The target is a DSBA-like thioredoxin domain-containing protein from Myxococcota.

Target sequence: MHRVKFSYWSDPLCIWALVAQEKLNRVLAELGEYVRVDYRIVPVFGSIRWRFTEGPWAKDGPEGRVVATRKIAQEGGRLDVSGECWRTVQPASSWAPAAAIKAVFALPDGQGEVVGPDYQRALRERFFVDEANIALRSVQLGLAEEMGLARAPIEACLDDGSALAQVCEDHAEKERLRLQGSPTYVFDGGRAMLYGNFDYRILLGTVEELVRGVRPGGSAC

Starting minibinder sequence: MSISEGETLEEVLKKMEEENYKKVHEAMKQLKQQPGISEKEAKKQIREMKKEFIKEYNKVKAQQ

Computed backbone of the complex, before any changes:
């Protein structure tokens, strides 16, 4: 069966991507047989230290980030997210967990495509819900083992630099497409994009339009 | 928890959230300091606390 593709771009440390996950899951539950999601990394939190010293979070510091994260989580129905992860943990870079996600997606024999979306979601939740430092390899590999994934191929992919190279390729494509940040849905080869947090019905309507030509009984004008 | 006189539902829910975040944060600190508890078991206990709060929150929210 032919499925229409779009890409979902997110950073592992992005609270907006955490709260957007339910909306994406709802769309996939309704239209999943007609679409395939290409999960990509948009690196926006490359240095947490810089974010707190010279970047957008410098003025209000960790306490401000806790408050902002809590508000976003509450408004998005994620009452299990306090925002305290920014005070207690502060991962050094989102590039580290991004590489782990790439390493899981690279698992052979199609396994990576099956488990990768769940791994990415679970890793983000390990930071926001469990207040774990997901920049640490022990956390990344520990989650993989909890999911029943083989540690050795993931670790090899992290050790030989190929996972990092995959993050770099996504970063280059993000720059080419001029993506503003996380999360971003990219449709039609980049001719249409939805950036940020928006109403479920907007996402559903956009994906419905994308699949109109492949659904039974669909028509094009 | 019930809505008292002079409080809106939104105000009660916000108070419940603030109290829960404080309670969970303190529990996480205590479990990390407890000898003999595994990280996995501590995580499980905290997630159960959060699930119980969500149930209570939704129950109060439904009292519109």
């Amino acid at each position: 069966m032919h499925r229409v593709k779009f890409s979902y771009w997110s950073d592992p440390l992005c609270i907006w991507a955490l709260v957007a996950q339910e909306k994406l899951n709802r769309v996939l539950a309704e239209l999943g047989e007609y679409v395939r999601v290409d999960y990509r990394i948009v690196p926006v939190f490359g240095s947490i230290r810089w974010r707190f010293t010279e970047g957008p979070w410098a003025k209000d510091g960790p306490e401000g980030r806790v408050v902002a994260t809590r508000k976003i989580a509450q408004e998005g129905g994620r009452l299990d997210v306090s925002g305290e992860c920014w005070r207690t943990v502060q991962p050094a870079s989102s590039w580290a967990p991004a590489a782990a996600i790439k390493a899981v997606f690279a698992l052979p024999d199609g396994q990576g495509e099956v488990v990768g979306p769940d791994y990415q979601r679970a890793l983000r939740e390990r930071f926001f819900v469990d207040e774990a430092n997901i920049a640490l390899r022990s956390v990344q590999l520990g989650l993989a083992e909890e999911m029943g994934l083989a540690r050795a191929p993931i670790e090899a992919c992290l050790d030989d630099g190929s996972a990092l190279a995959q993050v770099c390729e996504d970063h280059a494509e993000k720059e080419r497409l001029r993506l503003q940040g996380s999360p971003t849905y990219v449709f039609d080869g980049g001719r249409a994009m939805l950036y940020g947090n928006f109403d479920y019905r907007i996402l559903l309507g956009t994906v419905e339009e994308l699949v109109r030509g492949v659904r039974p009984g669909g028509s094009a004008c | 928890m019930s809505i008292s006189e002079g409080e809106t539902l939104e105000e009660v829910l916000k108070k419940m959230e603030e109290e829960n975040y404080k309670k969970v944060h303190e529990a996480m600190k205590q479990l990390k300091q407890q000898p003999g508890i595994s990280e996995k078991e501590a995580k499980k206990q905290i997630r159960e606390m959060k699930k119980e709060f969500i149930k209570e929150y939704n129950k109060v929210k439904a009292q519109q």

Every structure and every verdict on binding here is a prediction drawn from a modeled interface, not a measurement.

The first step put Y21T/Y57Q into the starting design, and the pair was predicted to loosen binding to the target. Each of the binder's two helices traded a large aromatic side chain for a smaller polar one. Neither design could be placed reliably on the target, so no contacts explained the loss, and the two mutations could not be judged separately. The starting design remained the running best.

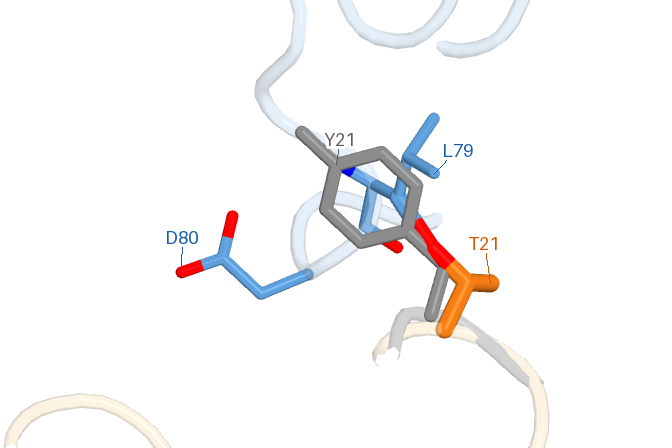
Y21T is shown with the old binder laid onto the new pose, the old side chain in gray, the new one in orange, and target residues Leu79 and Asp80 in blue. Here and below, any dashes link polar atoms that lie close in one sampled model; the description keeps to bonds found in a majority of the models.

Relative to the running best, H25R/Y57I made the predicted interaction weaker. Arginine brought a long, positively charged side chain to the first helix, while isoleucine replaced the aromatic ring on the second. Again the model settled on no clear binding arrangement, leaving the cause open, and both mutations were dropped.

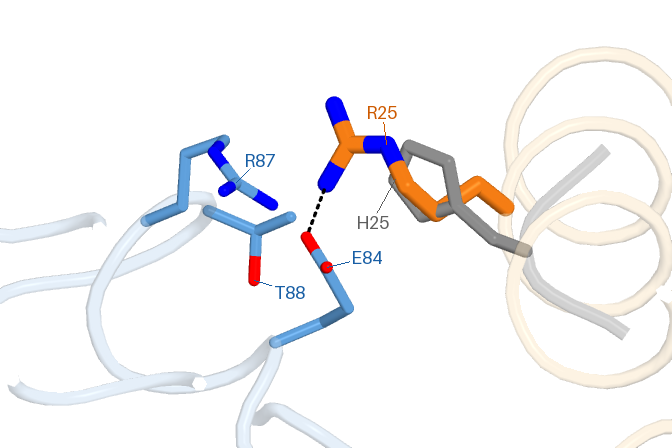
H25R is shown with target residues Glu84, Arg87 and Thr88.

E18N, in the binder's first helix, disfavored binding in the model. It shortened the side chain and removed a negative charge, but with the binder's placement uncertain before and after, no particular contact could be blamed. Glu18 stayed.

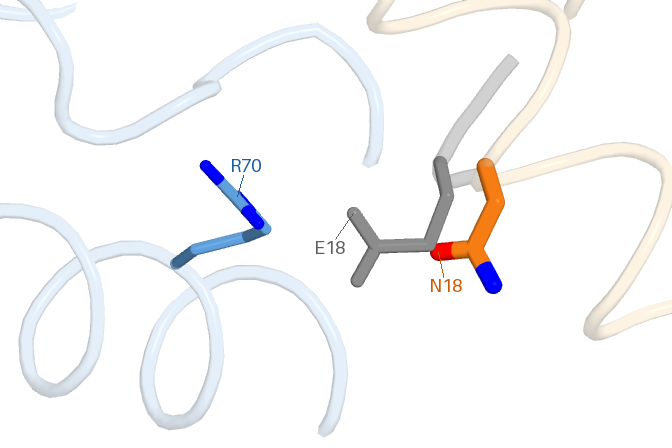
E18N is shown with the target's Arg70.

Engineered into the running best, the K43F mutation tightened predicted binding. The binder now took up a well-defined position, with Phe43 on its second helix resting against the target's Arg126, Asp130 and Ala132. Even charged residues offer nonpolar surface along their carbon stems, and a flat, rigid ring probably covered that surface better than a flexible lysine could. Removing a positive charge near the target's Arg126 may also have helped. K43F was carried forward.

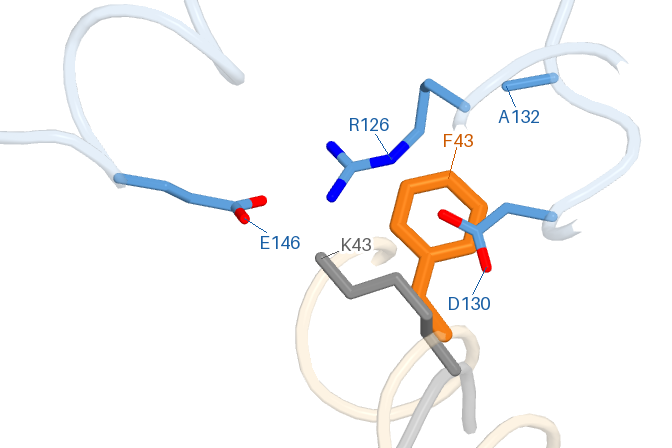
K43F is shown with target residues Arg126, Asp130, Ala132 and Glu146.

Compared with that new running best, M28R made the computed interaction far stronger. Met28, on the first helix, had simply leaned against the target's Glu131. Arg28 kept that contact, added a salt bridge to the same glutamate, lay against the target's Asp130, and hydrogen-bonded to the backbone of Val129 and Asp130. Those residues end a target helix, where exposed carbonyl oxygens tend to welcome a positively charged donor, which plausibly explains the size of the gain. Elsewhere, the binder's Arg47 gained packing against the target's Val129, and its Ile54 against the target's Asp80. M28R was kept.

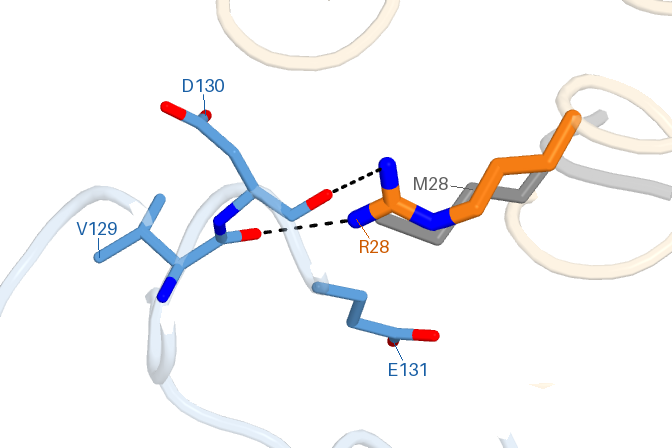
M28R is shown with target residues Val129, Asp130 and Glu131.

R47I, within the binding region of the second helix, strongly disfavored predicted binding. Arg47 had formed a salt bridge with the target's Asp130 and rested on Val129, although it also sat near the like charge of the target's Arg126. With isoleucine there, the binder no longer had a dependable placement. Arginine's contacts apparently outweighed any repulsion, and it stayed.

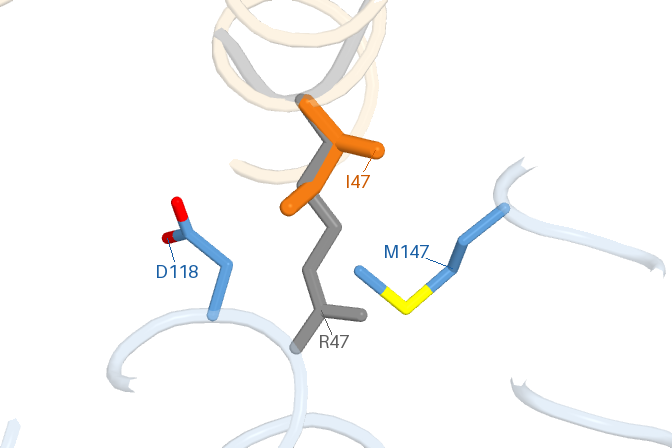
R47I is shown with the old binder laid onto the new pose, alongside target residues Asp118 and Met147.

Introduced into the running best, I54R loosened modeled binding. Ile54, on the second helix, had nestled against the target's loop residues Leu79 and Asp80. Arginine exchanged that packing for a salt bridge with Asp80 and a hydrogen bond to the backbone of the target's Gly77. Polar contacts must compete with water, and these perhaps failed to repay the lost nonpolar contact and the cost of ordering a long side chain. Ile54 was retained.

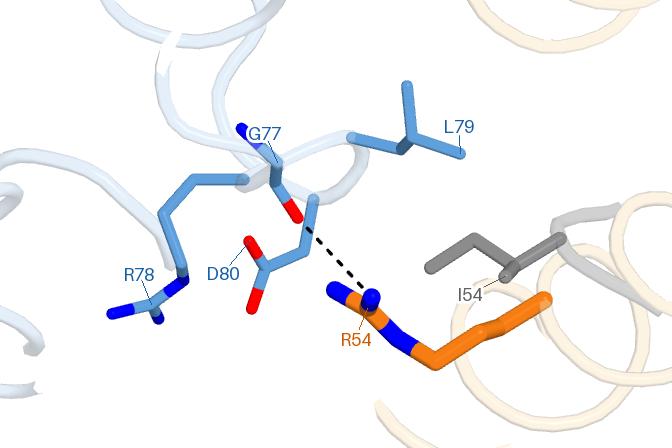
I54R is shown with target residues Gly77, Arg78, Leu79 and Asp80.

Relative to the running best, Y21I/N58V made the predicted interaction far weaker. Tyr21, on the first helix, had hydrogen-bonded to the target's Arg70 and Gln74 while lying against Arg70 and Ser82. Asn58, on the second helix, had only grazed the target's Leu79. The double mutant could not be positioned with confidence. Losing tyrosine's ring and hydroxyl seems the likelier cause, though this step did not isolate it, and valine is also a modest helix former. Neither mutation was kept.

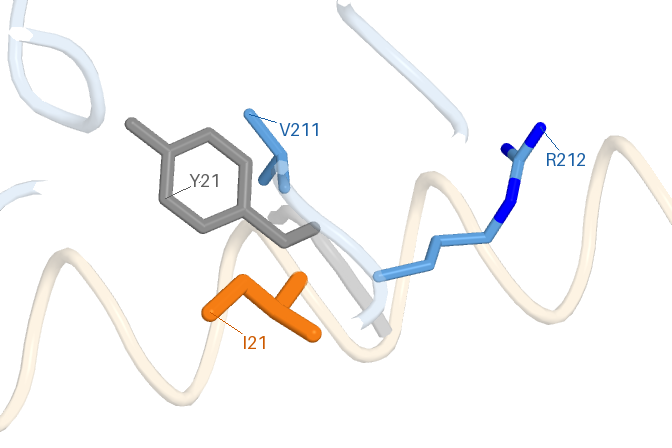
Y21I is shown with the old binder laid onto the new pose, alongside target residues Val211 and Arg212.

R47K, back in the second helix, was predicted to disfavor binding sharply. Lysine preserved the positive charge, yet the well-defined arrangement, in which Arg47 met the target's Val129 and Asp130, was lost. Since isoleucine had also fared badly, neither charge nor nonpolar bulk alone seemed sufficient. The position probably depended on arginine's reach and its broad, flat guanidinium group, and the running best kept it.

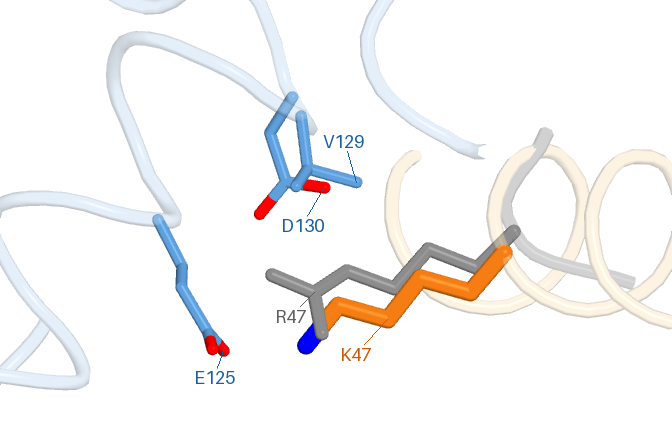
R47K is shown with target residues Glu125, Val129 and Asp130.

Built into the running best, E17L/K40Q tightened computed binding. On the first helix, Glu17 had hydrogen-bonded to the target's Gln74, whereas Leu17 packed against both Gln74 and Leu79. On the second, Lys40 had lain against the target's Glu146, which Gln40 hardly reached. The binder's Tyr21 also gained a hydrogen bond to the backbone of the target's Leu79, while its Ile54 lost contact with the target's Asp80. An uncharged, nonpolar neighbor may have suited Leu79 better, but the mutations arrived together and neither can take the credit alone. Both were carried forward.

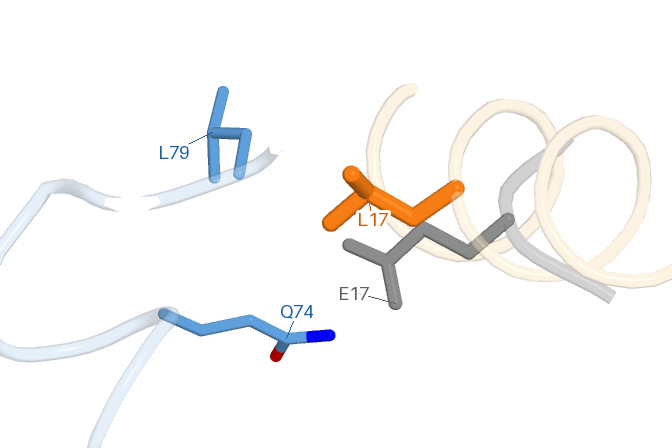
E17L is shown with target residues Gln74 and Leu79.

Against this running best, E5S made the predicted interaction neither stronger nor weaker. Position 5 lay in a binder loop, where neither glutamate nor serine held a lasting contact with the target, so there was presumably little to gain or lose. The mutation was not adopted.

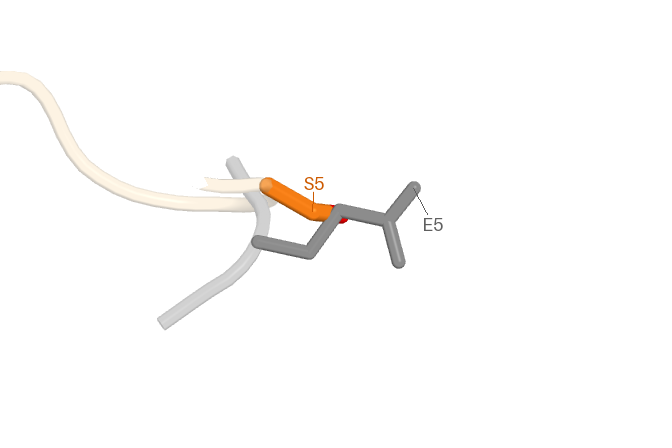
E5S is shown, with no target residue close enough to be drawn.

F43L, within the binding region, disfavored modeled binding. Phe43 had spanned the target's Arg126, Asp130 and Ala132, but leucine reached only Asp130. A new salt bridge between the binder's Glu18 and the target's Arg70 evidently did not make up the difference. With both lysine and leucine ranking below phenylalanine, the breadth of the ring seemed to matter beyond its being nonpolar. Phe43 remained.

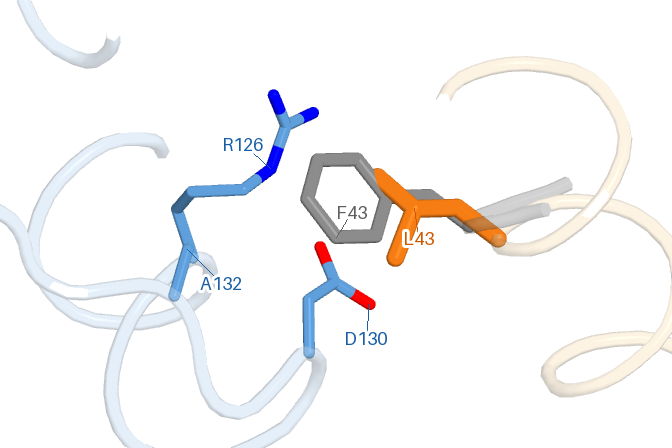
F43L is shown with target residues Arg126, Asp130 and Ala132.

Engineered into the running best, L17V roughly preserved predicted binding. The shorter valine only brushed the target's Gln74 and Leu79, where leucine had packed, while the binder's Tyr21 gained a hydrogen bond to the backbone of the target's Val81. That bond may have offset the loss, or close packing at position 17 may have mattered little. With no clear advantage for valine, Leu17 stayed.

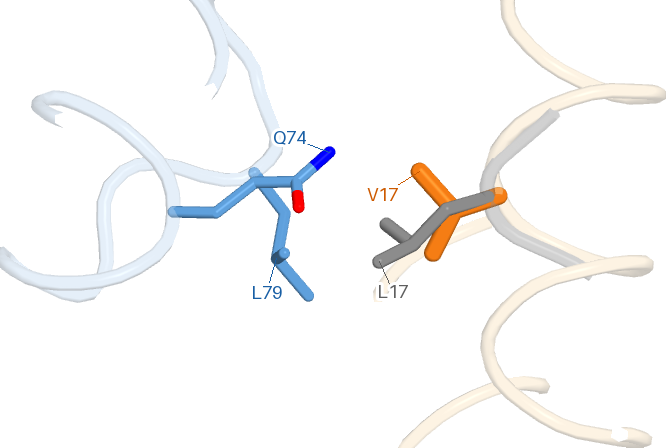
L17V is shown with target residues Gln74 and Leu79.

Relative to the running best, V60M left the computed interaction about as strong as before. Position 60 sat near the end of the second helix, and neither valine nor the longer methionine engaged the target consistently, which fit the neutral result. The running best was unchanged.

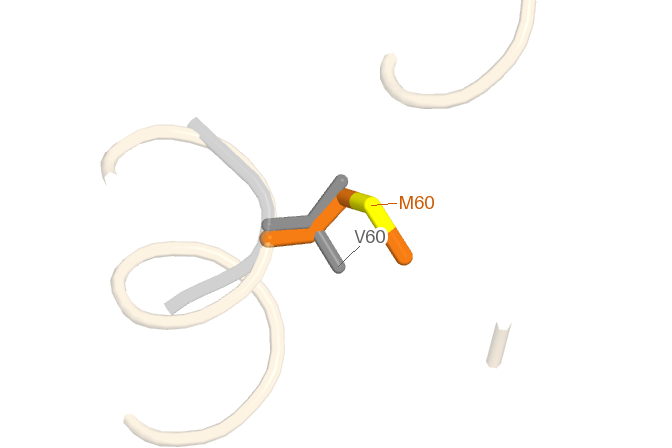
V60M is shown, with no target residue near enough to appear.

R28H, in the binding region of the first helix, disfavored predicted binding. Histidine still lay against the target's Asp130 and Glu131, but it made neither the salt bridge to Glu131 nor the hydrogen bonds to the backbone of Val129 and Asp130. Shorter and mostly uncharged, it offered only packing, as methionine had, suggesting that the polar contacts were what set arginine apart. Arg28 was retained.

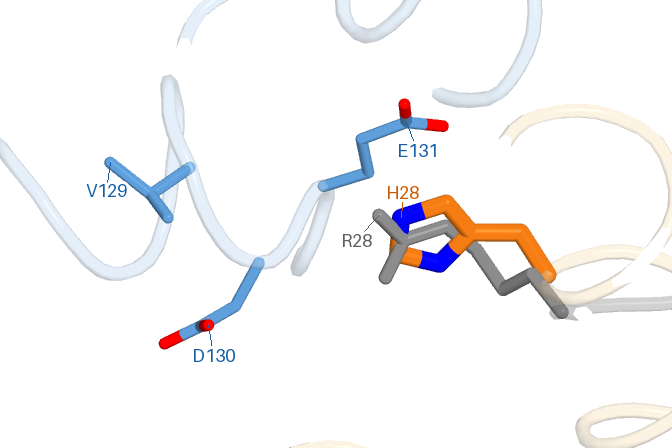
R28H is shown with target residues Val129, Asp130 and Glu131.

Placed in the running best, K50R greatly loosened modeled binding. Lys50, on the second helix, had packed against the target's Asp80 and linked separate stretches of the target through hydrogen bonds to the backbone of Asp80 and Val129. Arginine lay against both residues and kept the bond to Val129, but lost the one to Asp80. Lysine's compact amino group probably fitted between those backbones in a way the wider guanidinium could not. The mutation was dropped.

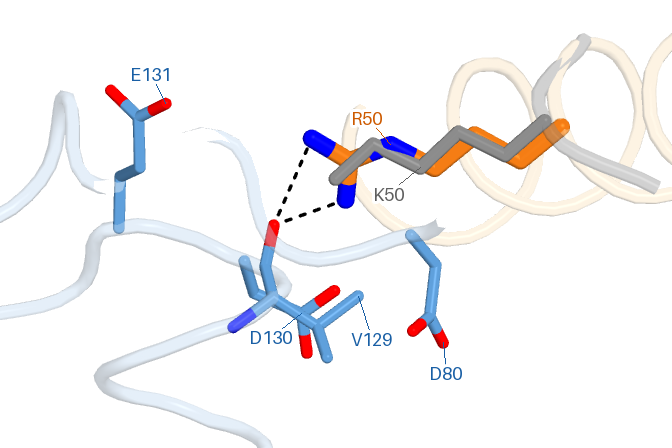
K50R is shown with target residues Asp80, Val129, Asp130 and Glu131.

The best design overall carried E17L/M28R/K40Q/K43F. It had a confidently modeled interface and was predicted to bind far better than the starting design.

Its sequence: MSISEGETLEEVLKKMLEENYKKVHEARKQLKQQPGISEQEAFKQIREMKKEFIKEYNKVKAQQ

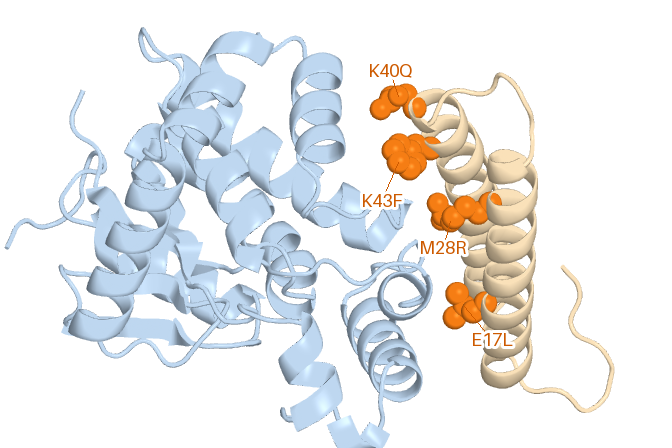
The whole final complex is shown with the target in pale blue, the binder in pale orange, and the side chains that differ from the start as orange spheres.

So what did this target want? The predictions favored a binder that gripped the target's stretch from Arg126 to Ala132 together with its loop around Leu79 and Asp80. On the binder, that meant arginine at 28 for the target's helix end and Glu131, a broad aromatic ring at 43, arginine at 47 for the target's Asp130, and lysine at 50 to bridge the two regions. Tyr21 supplied a ring and hydrogen bonds around the target's Arg70, Gln74 and Leu79, and the binder's Tyr57 rested on Leu79, although neither tyrosine was changed alone. Position 17 accepted leucine or valine, and the changes at 5 and 60 made little difference.

The predictions argued against shrinking the ring at 43, settling for packing alone at 28, or putting isoleucine at 47 or arginine at 54. Above all, they argued against treating lysine and arginine as interchangeable, since positions 47 and 50 carried the same charge yet strongly favored different shapes.